The target was staphostatin B: MYQLQFINLVYDTTKLTHLEQTNINLFIGNWSNHQLQKSICIRHGDDTSHNQYHILFIDTAHQRIKFSSIDNEEIIYILDYDDTQHILMQTSSKQGIGTSRPIVYERLV

The starting antibody Fv, with its residues prefixed H: or L: and numbered sequentially along each chain, was: VH: EVQLVQSGAEVKKPGESLKISCKGSGYTFTSYLIGWVRQMPGKGLEWMGIIDPSDSDTRYSPSFQGQVTISADKSITTAYLQWSSLKASDTAMYYCARGLFDWGPILGHWGQGTLVTVSS VL: DIVMTQTPLSSPVTLGQPASISCRSSQSHPDEDWVYWAYWLQQRPGQPPRLLIYENKYKISGVPDRFSGSGAGTDFTLKISRVEAEDVGVYYCMQLDNDVLTFGGGTKVEIK

Modelled complex:
Amino acid sequence: MYQLQFINLVYDTTKLTHLEQTNINLFIGNWSNHQLQKSICIRHGDDTSHNQYHILFIDTAHQRIKFSSIDNEEIIYILDYDDTQHILMQTSSKQGIGTSRPIVYERLV
Amino acid sequence: EVQLVQSGAEVKKPGESLKISCKGSGYTFTSYLIGWVRQMPGKGLEWMGIIDPSDSDTRYSPSFQGQVTISADKSITTAYLQWSSLKASDTAMYYCARGLFDWGPILGHWGQGTLVTVSS
Amino acid sequence: DIVMTQTPLSSPVTLGQPASISCRSSQSHPDEDWVYWAYWLQQRPGQPPRLLIYENKYKISGVPDRFSGSGAGTDFTLKISRVEAEDVGVYYCMQLDNDVLTFGGGTKVEIK
């Protein structure tokens, strides 16, 4: 049975360029890693959403974002866009000097 | 555009006090850390410490703890580096730099530098 | 505190030839599932430092394609595939550990 993580990304669209917004949209969807039996569901959220995550950094040149849960800001999640079917996720800390190795997720239909 | 503009060059004598400034613009000042870096003539970079301008929480390199004071005035978006009593060995270029990320101390944007010369 | 050791101290290079700069962290070797980060600064003569690469390999906007970075364990490398005159300067690695930022000693790249 897959473990499912819901990620509702919360951000202020008035503070982002169109390119930054497009960058965030690359990650919206349902994704899974079969080997680890993990799934993530990434959606646009707002201040009424469960499982809220705040966008902390957007790198449009490398198609990557960083965000943290409102419930635990010490854990930094990093997403890299590979292609329409694959994203990579890493986990870091606010004060750490590194990151976990990436987990590859495949897009679910 | 993110800019850090530092105060002008200083020529001082040993024992004098000094406070140099770093004014940030083009971003939300209280959202990013400001660090200070020393570069002695012909030498490499030395991290001196960092400040969170939102609450003035300050951390010093062990090498500089007690040797300088780092401060900020968020109402004028300015950070400071201060000596109570300069020594000739304080002769160096001093850089301020802003964090690359809004949560961490990695120095991404650098000021132009302030040359401090301390001589008899 | 960690120490970042850079080699070489000086890298005289013929224009158009490659340069490779190494940095080693005194950190304990990481677990198989952990990747340490290094960051690379360029300081041209008479100028402030400039961030080139963050988190081992990501180039800052405006950094030419001839620059690349990599890291494995506690070893980090900056490469310039074809050195140009504007690349003359001193290159520093840096690493963060427990809120302490540590710089390498620098590598001077110069045209011979």
């Amino acid at each position: 049975m897959y473990q499912l993580q819901f990620i509702n990304l919360v951000y202020d669209t008035t503070k982002l360029t169109h390119l930054e917004q497009t960058n965030i949209n690359l990650f919206i969807g349902n994704w899974s890693n079969h080997q680890l039996q993990k799934s993530i569901c990434i959606r646009h959220g707002d201040d009424t959403s469960h499982n809220q995550y705040h966008i902390l950094f957007i790198d449009t040149a490398h198609q990557r974002i960083k965000f943290s849960s409102i419930d635990n800001e010490e854990i930094i999640y990093i997403l890299d866009y590979d292609d329409t079917q694959h994203i990579l996720m890493q986990t870091s800390s606010k004060q750490g000097i590194g990151t976990s190795r990436p987990i590859v997720y495949e897009r679910l239909v | 555009e993110v800019q850090l503009v530092q105060s002008g060059a200083e020529v001082k004598k040993p024992g004098e006090s000094l406070k140099i400034s770093c004014k940030g613009s083009g971003y939300t000042f209280t959202s990013y850390l400001i660090g200070w870096v020393r570069q002695m003539p012909g030498k490499g970079l030395e991290w001196m410490g960092i400040i969170d301008p939102s609450d003035s929480d300050t951390r010093y390199s062990p090498s500089f703890q007690g040797q300088v004071t780092i401060s900020a005035d968020k109402s004028i978006t300015t950070a400071y580096l201060q000596w109570s009593s300069l020594k000739a060995s304080d002769t160096a270029m001093y850089y301020c730099a802003r964090g690359l990320f809004d949560w961490g101390p990695i120095l991404g944007h650098w000021g132009q530098g302030t040359l401090v010369t301390v001589s008899s | 505190d960690i120490v970042m050791t850079q080699t070489p101290l000086s890298s005289p290079v013929t224009l158009g030839q490659p340069a490779s700069i190494s940095c080693r962290s005194s950190q304990s070797h990481p677990d198989e599932d952990w990747v340490y980060w290094a960051y690379w600064l360029q300081q041209r003569p008479g100028q402030p430092p400039r961030l080139l690469i963050y988190e081992n390999k990501y180039k800052i906007s405006g950094v030419p394609d001839r620059f690349s970075g990599s890291g494995a364990g506690t070893d980090f490398t900056l490469k310039i595939s074809r050195v140009e005159a504007e690349d003359v300067g001193v290159y520093y690695c840096m690493q963060l550990d427990n809120d302490v930022l540590t710089f390498g000693g620098g590598t001077k790249v110069e045209i011979k």

Every effect described here was computed from the interface of a predicted structure, and nothing was measured.

After H:D102I, H:W103N and L:D99Y, the predicted affinity for the target was higher. In CDR-H3, H:Asp102 had only grazed target Leu56, whereas H:Ile102 lay against it and made a main-chain hydrogen bond with it. H:Asn103 gave up the tryptophan's packing on target Leu56, Phe57, Lys66 and Lys94, while L:Tyr99 in CDR-L3 settled against target Gln95. A hydrophobic partner plausibly suited Leu56, but no mutation could be credited alone. This design became the parent.

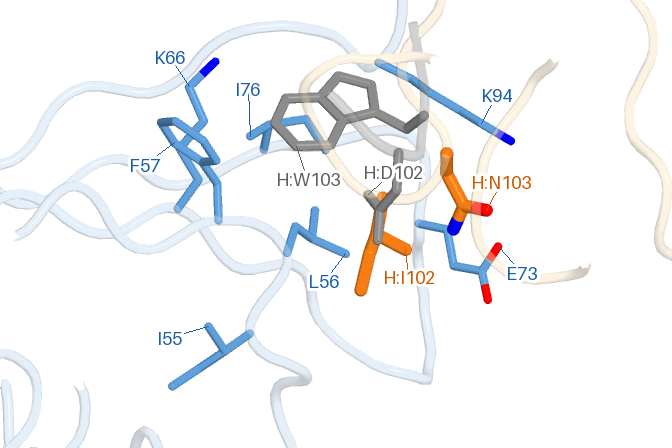
H:W103N and H:D102I near target Leu56, Phe57 and Lys94, with old side chains gray, new ones orange and target residues blue. In every panel, a dashed line is a polar contact in that particular model; only those that persist from model to model count as bonds in the text.

Predicted binding after L:Y54D was far worse than the parent's. This framework tyrosine had rested on target Phe57 and Asp59 and hydrogen-bonded to Asp59 and Arg64. The aspartate offered only a salt bridge to Arg64, probably a poor exchange for the ring, and it brought a negative charge near Asp59.

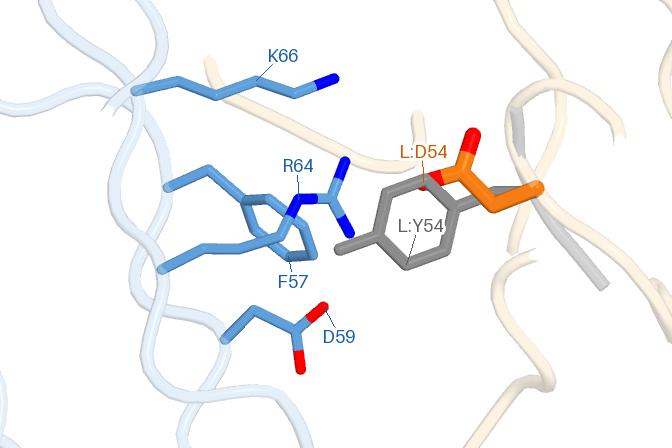
L:Y54D beside target Phe57, Asp59 and Arg64.

When H:I102W, H:G104K and L:Q27W were applied, modelled binding fell sharply. H:Trp102 reached target Glu73 and still touched Leu56, but lost the main-chain bond. H:Lys104 engaged target Ser93, Lys94 and Gly96, and L:Trp27 in CDR-L1 met Ile97. The added bulk, or the loss of a flexible glycine, may have distorted CDR-H3.

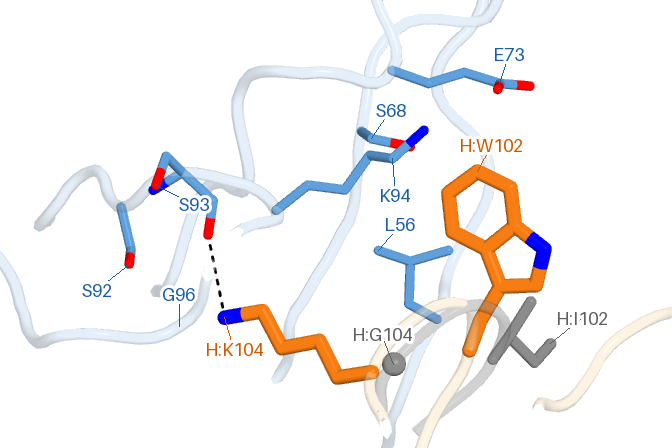
H:I102W and H:G104K with target Leu56, Glu73, Ser93 and Lys94.

Introduced together, L:W37L and L:K59R were neutral for predicted binding and were not kept. In CDR-L1, L:Trp37 had spread across target Ile78, Ser92 and the loop from Gly96 to Thr99. Leucine covered only Gly98 and Thr99 but preserved the backbone hydrogen bond to Ile97, which perhaps mattered more than the large ring. L:Arg59 in CDR-L2, like the lysine, hardly reached target His62.

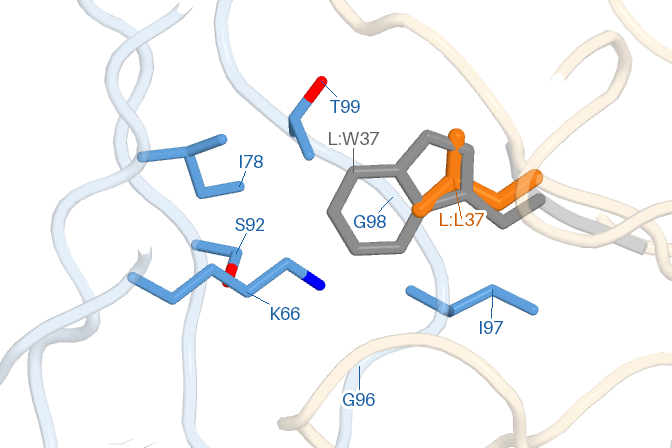
L:W37L among target Ile78, Ser92 and Ile97 to Thr99.

H:L100W gave what was predicted to be a worse binder. The CDR-H3 leucine had leaned on target Phe57, whereas the tryptophan found no stable partner. Neighbouring H:Phe101 also came away from target Phe57 and Lys66, suggesting that the indole did not fit and shifted the loop.

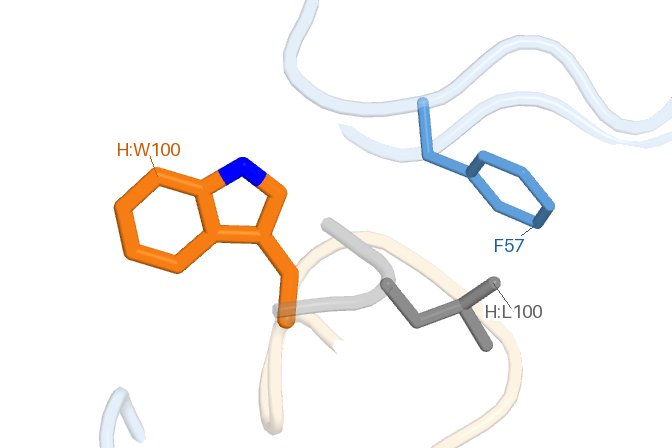
H:L100W and target Phe57.

After L:V35I, the computed affinity was higher. This CDR-L1 position kept its main-chain hydrogen bond to target Thr99, and the longer side chain now also lay against Thr99 and Arg101. The extra carbon seemed to improve the fit without disturbing the backbone pairing. The mutation was carried forward.

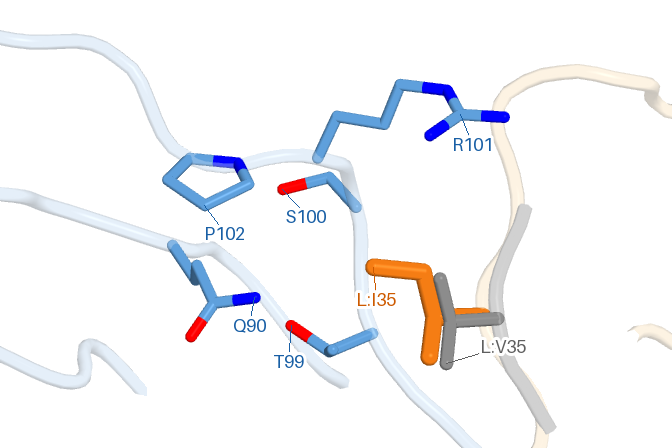
L:V35I alongside target Thr99, Ser100 and Arg101.

With L:W34I and L:K59R, predicted binding was better than the parent's, and both were retained. L:Trp34 in CDR-L1 had covered target Gly98, Thr99 and Ser100; isoleucine touched only Gly98. L:Arg59 stayed at the margin of target His62. Elsewhere, L:Tyr54 gained packing against target Arg64, while L:Ile35 lost it against Arg101. These contacts did not readily explain the gain or assign it to either mutation.

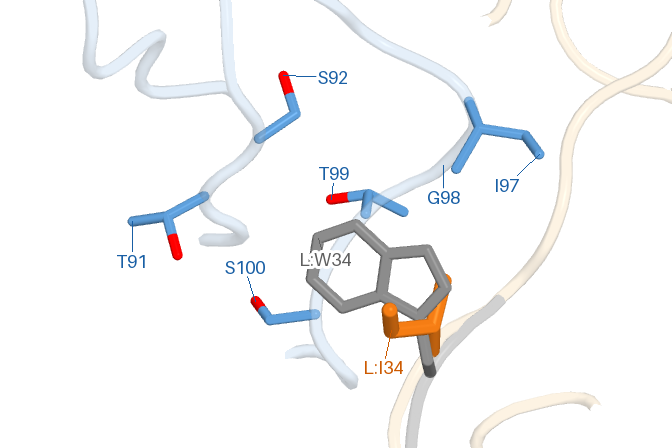
L:W34I next to target Gly98, Thr99 and Ser100.

When L:I34F, L:I35Y and L:Y58T were applied to this new parent, computed binding dropped steeply. Locally the contacts looked reasonable: L:Phe34 spanned target Ile97 to Thr99, and L:Tyr35 kept its backbone bond while hydrogen-bonding to target Arg101. In CDR-L2, L:Thr58 stayed on target His62 but traded packing on Arg64 for a hydrogen bond. However, L:Glu32 lost its bond to target Arg101, and H:Phe101 and L:Tyr54 lost packing on target Lys66 and Asp59 respectively, so the combination may have unsettled the wider interface.

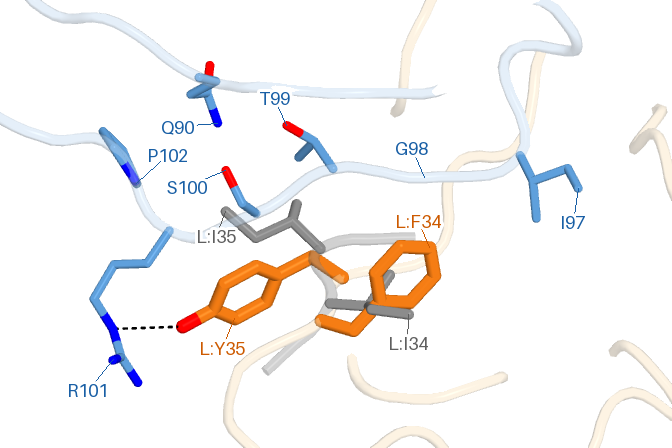
L:I35Y and L:I34F along the target loop from Ile97 to Pro102.

Introduced alone, H:I102F was a neutral change for predicted binding, and the parent stood. Phenylalanine reproduced both the isoleucine's packing and its main-chain bond with target Leu56, and the ring found nothing further.

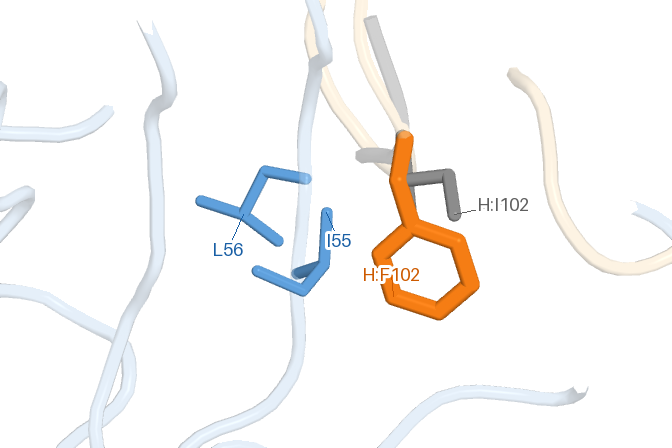
H:I102F beside target Ile55 and Leu56.

H:I102L was probably neutral too, by prediction, and was not adopted. Leucine held target Leu56 in the same way, so the exact hydrophobic shape appeared unimportant as long as the backbone bond survived.

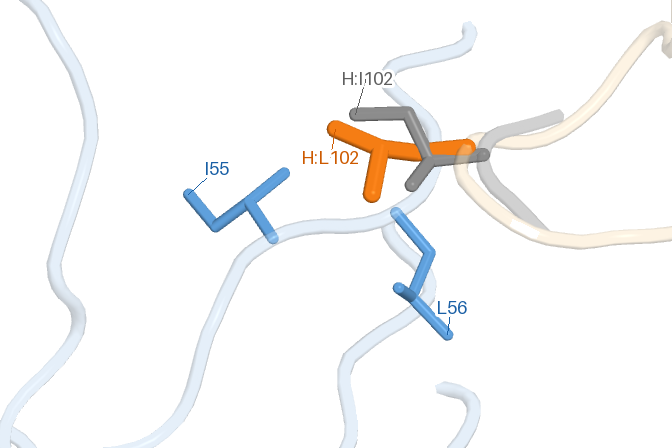
H:I102L beside target Ile55 and Leu56.

After L:W37L on its own, the modelled affinity was about the same. Leucine again let go of target Ile78 and Ser92, and here of Thr99, while remaining on Gly98 and bonded to the Ile97 backbone. The indole's extra reach thus seemed dispensable, although the parent kept it.

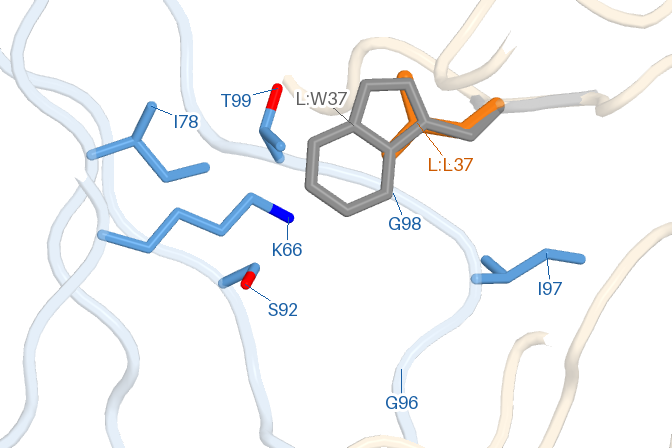
L:W37L with target Ile78, Ser92, Ile97 and Gly98.

Expected binding after H:F101D, H:N103Q and L:W37L was on par with that of the parent, which stayed in place. H:Phe101 had contacted target Leu56, Phe57 and Lys66; aspartate remained against Phe57 and formed a salt bridge with Lys66, possibly compensating for the lost ring. H:Gln103 was as peripheral as the asparagine, and L:Leu37 maintained the main-chain bond to target Ile97.

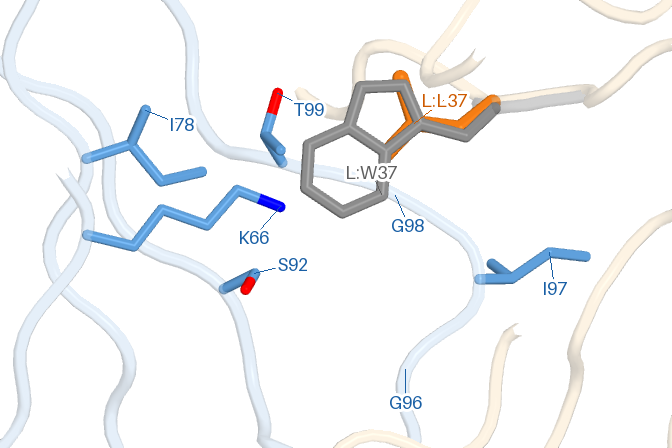
L:W37L facing target Ile97, Gly98 and Thr99.

When H:I102L and L:N98S were applied, predicted binding stayed flat, and neither was kept. H:Leu102 still paired with target Leu56, and L:Ser98 in CDR-L3 made the same backbone hydrogen bond to target Gln95 as the asparagine. Both bonds ran through main-chain atoms, which probably explained the tolerance.

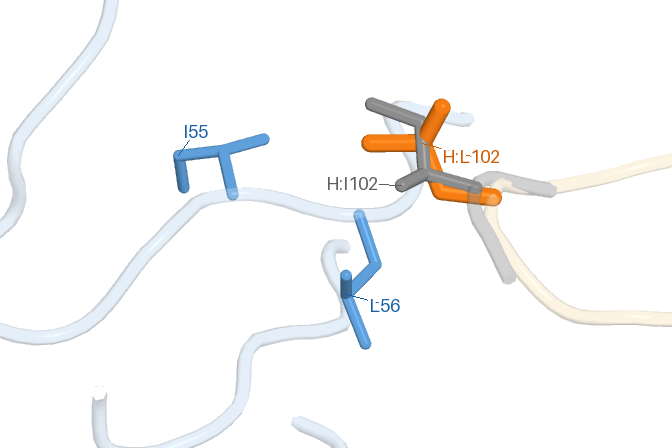
H:I102L near target Ile55 and Leu56.

Introduced into the parent, L:Y36I and L:Y54Q were a large setback for modelled binding. L:Ile36 in CDR-L1 sat on target Ile97 as the tyrosine had. L:Gln54, however, only brushed target Phe57, Asp59 and Arg64, losing the tyrosine's packing and hydrogen bonds, and H:Leu100 and H:Phe101 also left Phe57. Given the result for L:Y54D, L:Y54Q was the likelier cause, though it was not tested alone.

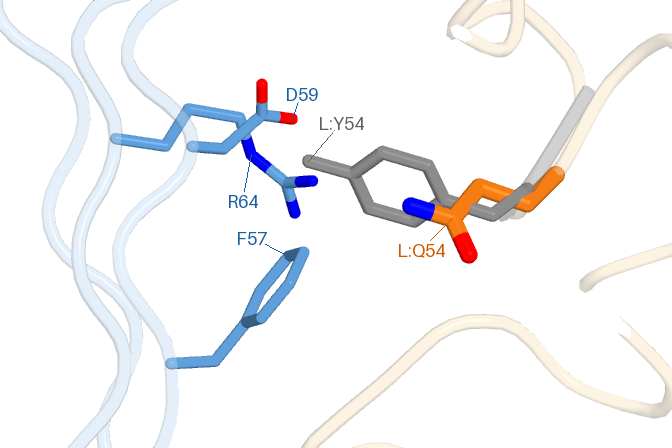
L:Y54Q with target Phe57, Asp59 and Arg64.

L:W37M came out as a probably neutral change in predicted binding and was not taken up. Like leucine, methionine gave up target Ile78 and Ser92 but preserved the Ile97 backbone bond, and it lay over Gly98 and Thr99.

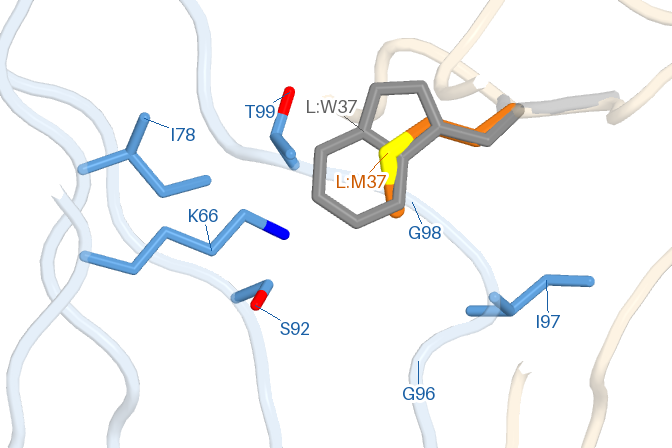
L:W37M among target Ile78, Ser92 and Ile97 to Thr99.

The highest-ranked design of the series carried H:D102I, H:W103N, L:W34I, L:V35I, L:K59R and L:D99Y. It was predicted to bind far better than the start, through a confidently modelled interface. Its sequence was: VH: EVQLVQSGAEVKKPGESLKISCKGSGYTFTSYLIGWVRQMPGKGLEWMGIIDPSDSDTRYSPSFQGQVTISADKSITTAYLQWSSLKASDTAMYYCARGLFINGPILGHWGQGTLVTVSS VL: DIVMTQTPLSSPVTLGQPASISCRSSQSHPDEDIIYWAYWLQQRPGQPPRLLIYENKYRISGVPDRFSGSGAGTDFTLKISRVEAEDVGVYYCMQLDNYVLTFGGGTKVEIK

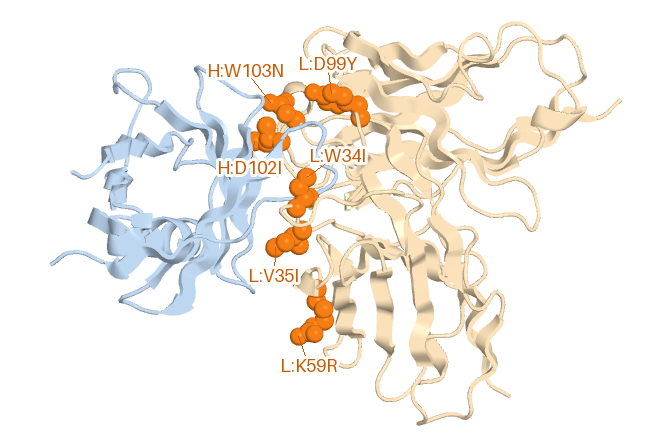
The whole final complex, with the target pale blue, the binder pale orange and side chains that differ from the start as orange spheres.

Overall, the predictions favored a binder that held two parts of staphostatin B. On the target strands bearing Leu56, Phe57, Asp59, Arg64 and Lys66, the clearest preference was for L:Tyr54, which supplied both an aromatic ring and hydrogen bonds. Nearby, L:Tyr58 lay against target His62 and Arg64, and L:Glu55, never varied, formed salt bridges with Arg64 and Lys66. In CDR-H3, leucine was preferred to tryptophan at H:100, and H:102 did equally well with isoleucine, leucine or phenylalanine, each bonded to the backbone of target Leu56.

Along the target loop from Lys94 to Arg101, the predictions favored main-chain pairing through L:35, L:37 and L:98. Isoleucine was preferred to valine at L:35, while L:37 accepted tryptophan, leucine or methionine. The things to avoid were a smaller polar residue in place of L:Tyr54 and tryptophan at H:100. Extra bulk at H:102 and H:104, or at L:34 and L:35, also warranted caution, although the designs that lost predicted binding there each carried several mutations.